Reshaping a minibinder against a HIT family protein

The starting design is a 77-residue minibinder that sets three helices against a HIT family protein from Holdemanella.

Target sequence: MKNQNCAYCMEGELVAAFEIKICELESSKVYLFKEQSYMGRVIVAHKKHVSEIVEKRAIPMGDINNIACAMHEIFNPDKVNYGAYGDTVHHHLHVVSKYKDGYEWGWCIRYESWC

Starting binder: SSEHNMEVLKFFLKLAIYLLIKENGKSKKEEKRIEKKAKKAEKKAAKEYGIKLSEKEQDELVDEMYEIVVQIIKENN

A model of the two together, with the target as the first chain:
């Protein structure tokens, strides 16, 4: 169910300020994060308004797996990391490609990476 | 840097095309539809990153990225 007060449900000005829509998958909307210190950082948000992974209809891991596979096949990163950070109401994840000689290797995803 | 922004645009296009092929299948029927969606997304991303492309250059970039993705999929199947 969409929530009129949720930026991801309505794809409003807050989403447009930080993200560019790439496409939609079966259950998810995929966005490019405008800040690219992690080259290729994407946001995966559920099409429906769900708040976190404990809900049975959270973002299916199949969508995350497909994105990670795409990143590996296209960009040959050393690793793909993903995580849900912050306290937003709408369930979403960051997915990043990481390189051994690259940005923040060996650490968790830097949530507020501004370049 | 303009080089960094172009790399981001190419990454964006390849990822979009890959995911669209995965979601819609590899049929010839879907190829034109996927390229049209990718071109629409390309215009948005190029505008954000200040990349100025003519219509011809936009079409050529989408075609190039599509061919790369198709080749990647073939080699990994």
């Amino acid at each position: 169910m969409k929530n009129q007060n949720c930026a991801y449900c309505m794809e409003g000005e807050l989403v447009a300020a930080f993200e560019i829509k790439i496409c939609e998958l079966e259950s998810s909307k995929v966005y490019l994060f405008k800040e690219q210190s992690y080259m290729g950082r994407v946001i995966v948000a559920h099409k429906k308004h769900v708040s976190e992974i404990v809900e049975k209809r959270a973002i299916p891991m199949g969508d995350i797996n497909n994105i990670a596979c795409a990143m590996h096949e296209i960009f040959n990163p050393d690793k793909v990391n993903y995580g849900a950070y912050g306290d937003t109401v709408h369930h979403h994840l960051h997915v990043v490609s990481k390189y051994k000689d690259g940005y923040e290797w060996g650490w968790c995803i830097r949530y507020e990476s501004w370049c | 840097s303009s080089e960094h922004n172009m790399e981001v645009l190419k990454f964006f296009l390849k990822l979009a095309i890959y995911l669209l092929i995965k979601e819609n299948g590899k049929s010839k029927k879907e190829e034109k539809r996927i390229e049209k969606k990718a071109k629409k997304a390309e215009k948005k991303a190029a505008k954000e990153y200040g990349i100025k492309l003519s219509e011809k250059e936009q079409d050529e970039l989408v075609d190039e990225m599509y061919e790369i993705v198709v080749q990647i999929i073939k080699e990994n199947n």

Every structure and binding outcome here is a computer prediction, with no measurement behind it. Target residues are always labelled as such; all others belong to the binder.

Helix 1 lies across a largely nonpolar surface that includes target I22, L32, M39, I74 and F75. Helix 2 meets target I20 and K34, while helix 3 rests against target E73 and I74. Each step modifies the reference, meaning the best design so far, and is compared with it.

Does the variant with F12W and E48I lose affinity for the target? No, predicted affinity is preserved. In helix 1, tryptophan keeps the old ring's contacts with target I22 and L32 but leaves target I20. In helix 2, isoleucine still touches target I20 and K34, though it cannot form glutamate's salt bridge. Ties leave the reference unchanged.

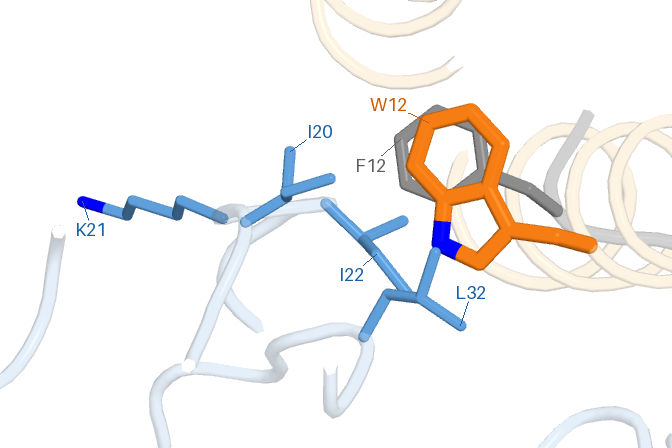
F12W beside target I20, I22 and L32, with the old side chain gray, the new one orange and target residues blue. Dashes in these pictures mark polar contacts in a single prediction; a bond that most other predictions lack is treated as absent in the text.

Tighter or looser binding after L15I? Neither, really, in the prediction. L15 in helix 1 only grazes the target, whereas isoleucine settles against target A70, M71 and F75. The added contact brings no evident benefit, so leucine stays.

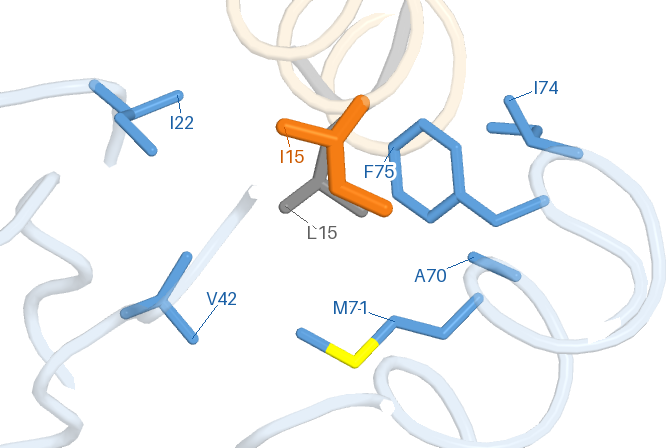
L15I among target A70, M71, I74 and F75.

Do F11L and L15E impair binding? Yes, predicted binding is impaired, and the pair is dropped. F11 normally rests on target M39, G40 and F75, but the variant cannot be placed reliably. One plausible cause is the cost of burying glutamate's charge near nonpolar target I22 and I74.

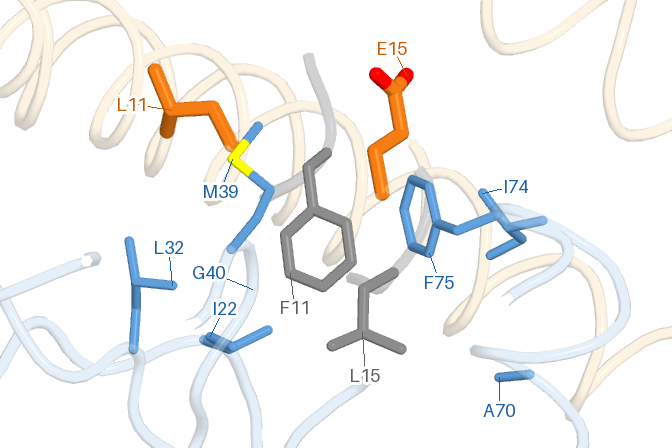
F11L and L15E laid onto the reference pose, near target I22, M39, I74 and F75.

Do H4S and Y18F cost the binder affinity? No, computed affinity holds. In helix 1, serine gives up histidine's faint touch on target Q36 and M39. Phenylalanine stays against target A70, E73 and I74 without tyrosine's hydrogen bond to target E73, suggesting that bond is dispensable. Neither change is kept.

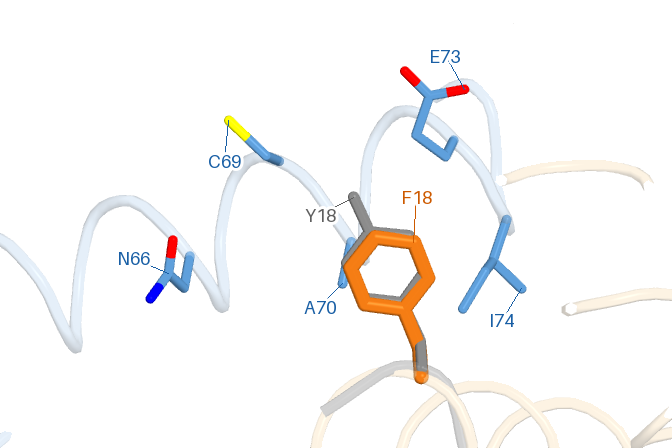
Y18F beside target A70, E73 and I74.

Is binding tighter or looser with E48Q and N76H? It is predicted to be about the same. Glutamine remains against target I20 and K34 without the salt bridge, and histidine in helix 3 touches target E73 as asparagine does. The reference stands.

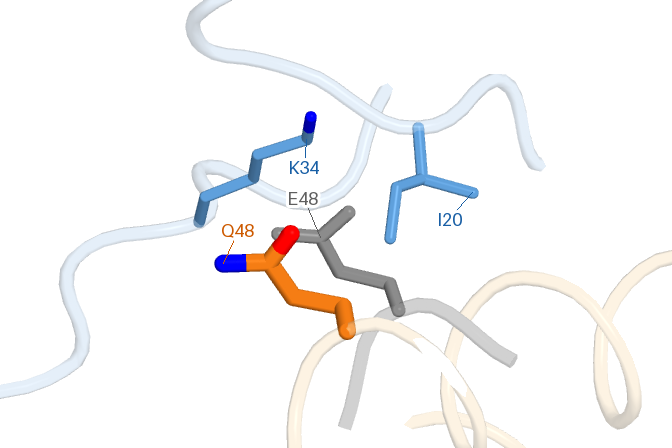
E48Q beside target I20 and K34.

Do K14Q and K22T weaken binding? No, modelled binding is left intact. In helix 1, glutamine keeps target I74 but loses target F75, and threonine gives up a glancing contact with target N66. Elsewhere, N76 gains a hydrogen bond to target E73. Neither lysine appears essential, though both stay.

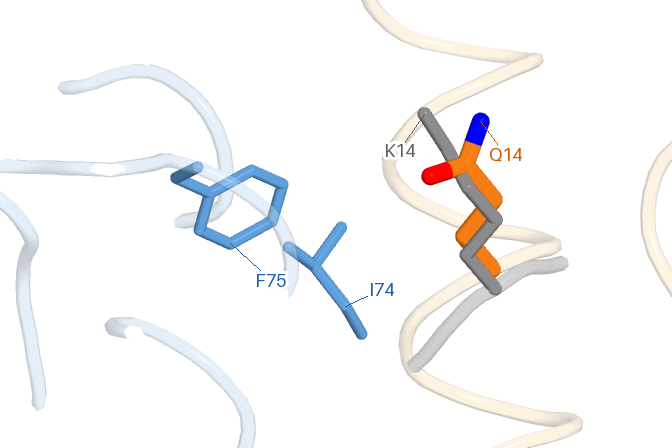
K14Q near target I74 and F75.

Does the E48R variant lose affinity? Yes, predicted affinity is lost, and E48 stays. Glutamate pairs with target K34, while the arginine variant has no dependable pose. Since variants with neutral residues here are tolerated, repulsion from that lysine or arginine's bulk is a likelier cause than the missing salt bridge alone.

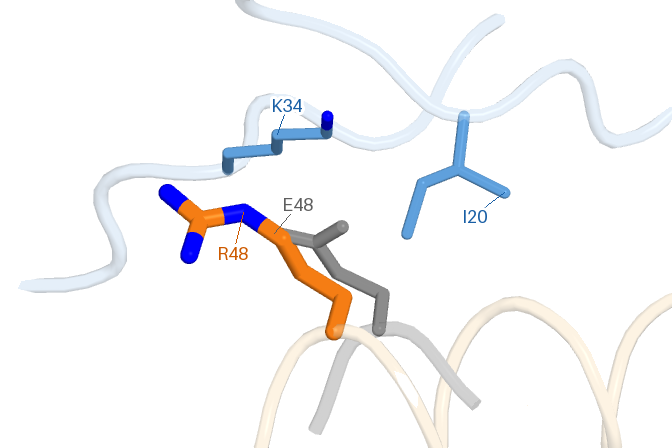
E48R beside target I20 and K34.

Tighter or looser after F11L alone? Neither, by the prediction, so F11 remains. Leucine holds on to target M39 and F75 while losing target G40. This tolerance points to L15E, alone or in combination, as the source of the earlier pair's loss.

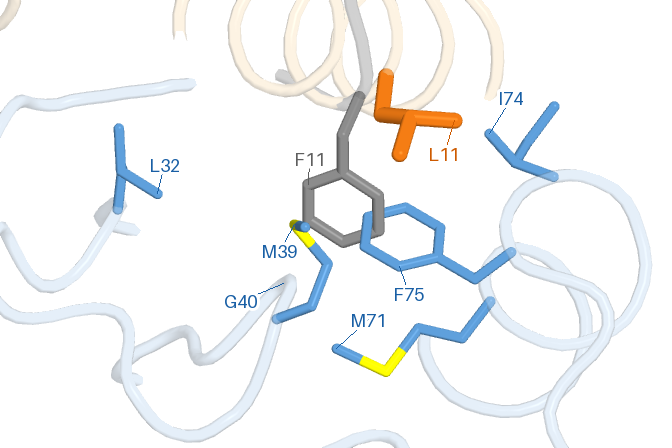
F11L near target M39, G40 and F75.

Does A45I impair binding to the target? No, it greatly improves predicted binding. Alanine in helix 2 scarcely reaches target I20, whereas isoleucine presses against target I20 and L32. F12 also gains contact with target Q36, G40 and V42. The larger nonpolar side chain probably fills a gap, and this variant becomes the reference.

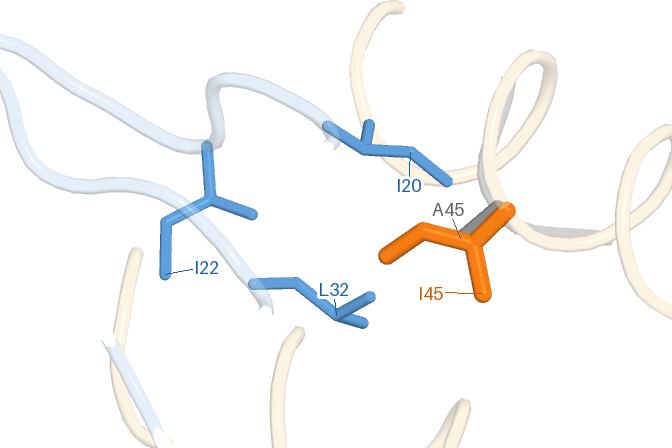
A45I beside target I20, I22 and L32.

Is affinity lost with I45K? Yes, predicted affinity falls sharply, and I45 stays. No reliable pose emerges, but lysine would presumably put a charge where isoleucine meets target I20 and L32. Nonpolar character seems to matter here as well as reach.

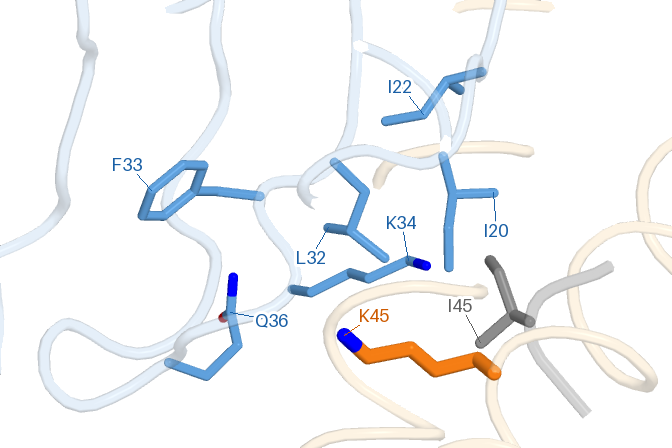
I45K near target I20, L32 and K34.

Does N76D tighten or loosen binding? Neither, really, as computed. Aspartate keeps asparagine's contact with target E73 but brings two negative charges close together. Water around the end of helix 3 may soften the repulsion. The change is not kept.

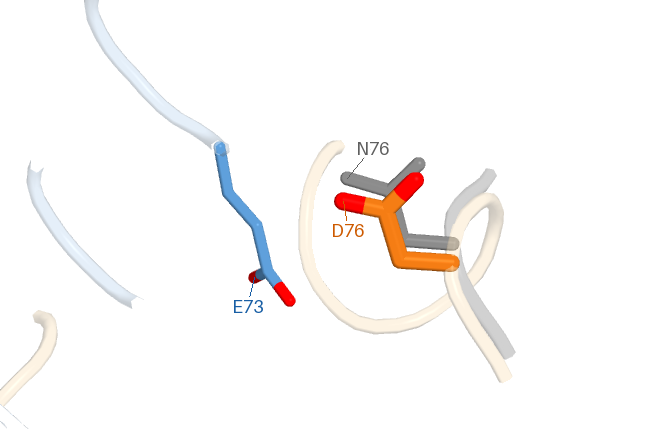
N76D beside target E73.

Do L15Q and Y49S impair binding? Yes, predicted binding is severely impaired, with no trustworthy pose, and both are dropped. Glutamine brings a polar group toward target I22, V42 and I74. Serine replaces a helix 2 tyrosine that touches target L32 and hydrogen-bonds to the backbone of target K34. Either change, or both, could be responsible.

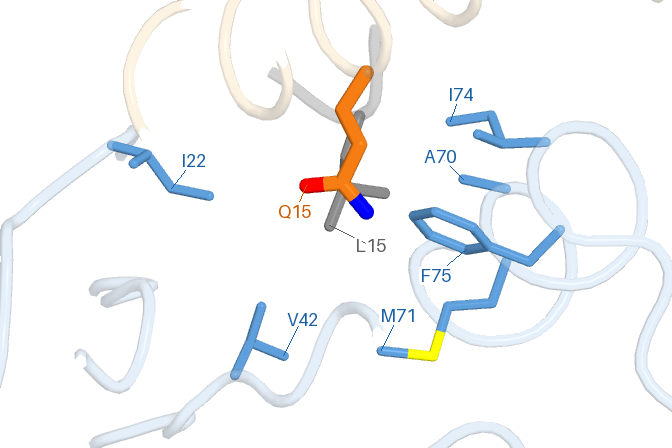
L15Q among target I22, V42, M71 and I74.

Does the F12G variant lose affinity? No, it gains predicted affinity and becomes the reference, with I45 retained. Phenylalanine touches target I22, L32, Q36, G40 and V42, while glycine merely brushes target I22. Its neighbours, however, gain contacts: E7 with target M39, V8 with target L32, and F11 with target M71. Removing the ring may let helix 1 seat better, which would fit the lack of gain in the earlier tryptophan variant.

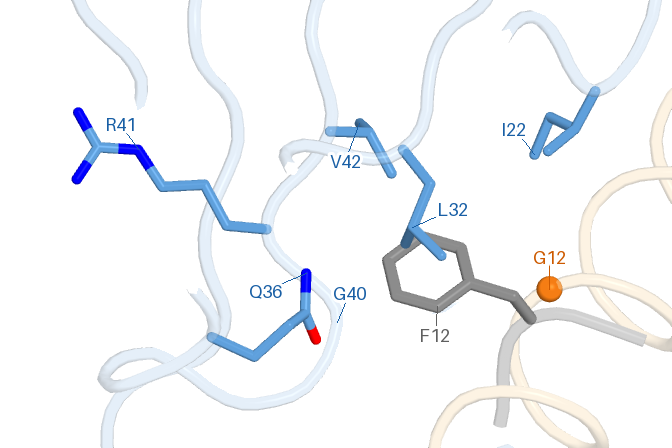
F12G near target I22, L32, Q36, G40 and V42.

Tighter or looser with E48Q on its own? Modelled binding is much the same, and E48 stays. Glutamine still lies against target I20 and K34, and a hydrogen bond to that lysine replaces the salt bridge. A negative charge again appears optional here.

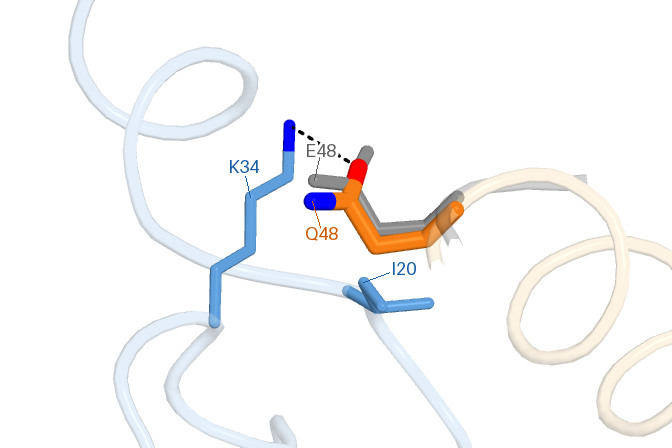
E48Q with target I20 and K34.

Does F11I impair binding? No, predicted binding is left intact. In this reference, F11 touches target L32, G40, V42, M71 and F75; isoleucine reaches only target M39 and F75. New contacts elsewhere, including L15 with target F75 and Y18 with target I74, may compensate. The reference is unchanged.

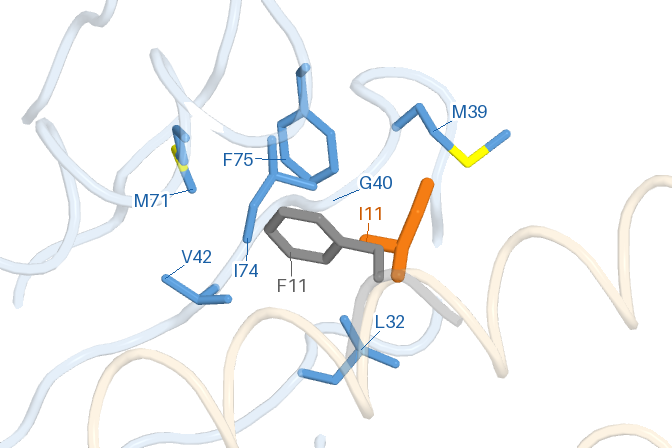
F11I among target L32, M39, V42, M71 and F75.

Does the variant with F11G and L15I lose affinity? No, computed affinity rises, and both changes are kept. Glycine gives up the ring's broad contact and only skims target F75. Isoleucine keeps leucine's contacts with target I22 and V42, loses target I67, and adds target G40 and F75, both formerly covered by F11. It may be using the vacated space, but neither change is tested alone on this reference, so the credit goes to the pair.

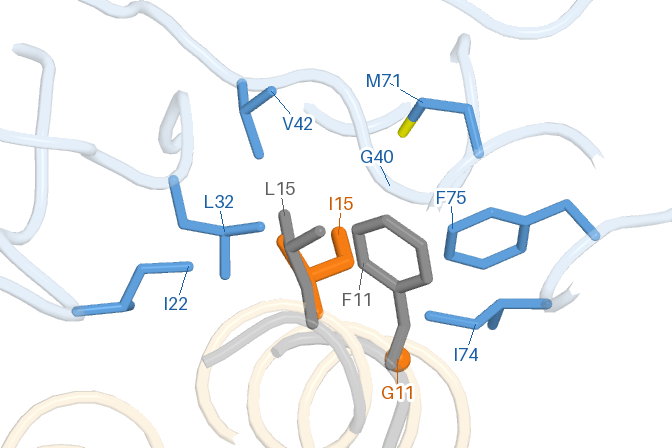
F11G and L15I near target I22, G40, V42 and F75.

The best design overall carries F11G, F12G, L15I and A45I, and is predicted to bind far better than the start, with a confidently modelled interface.

Final binder: SSEHNMEVLKGGLKIAIYLLIKENGKSKKEEKRIEKKAKKAEKKIAKEYGIKLSEKEQDELVDEMYEIVVQIIKENN

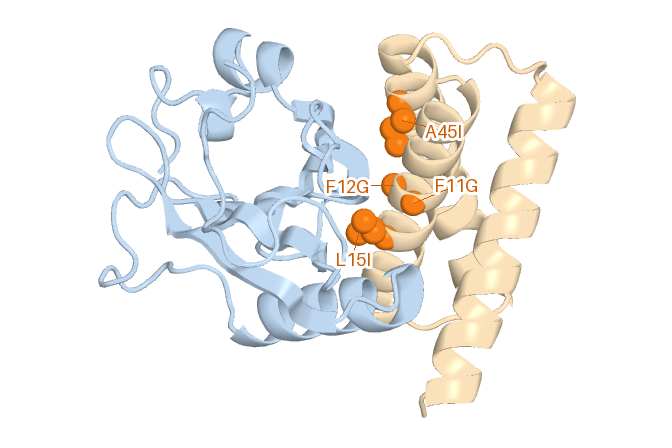
The whole final complex, with the target pale blue, the binder pale orange and side chains that differ from the start as orange spheres.

Against this target, the predictions favor branched nonpolar side chains on the hydrophobic surface. The clearest case is isoleucine at binder position 45, against target I20, I22 and L32. Position 15 suits leucine or isoleucine facing target I22 and V42. Position 12 does better with glycine than with phenylalanine, and glycine at 11 is favored together with I15.

Around this core, Y18 lies on target A70 and E73, apparently without needing its hydroxyl, and position 48 accepts glutamate or glutamine beside target K34. Y49 bonds to the target backbone and is prudent to keep, though it is never tested alone. The predictions argue against lysine at 45, arginine at 48 and, less certainly because the changes come in pairs, charged or polar residues at 15.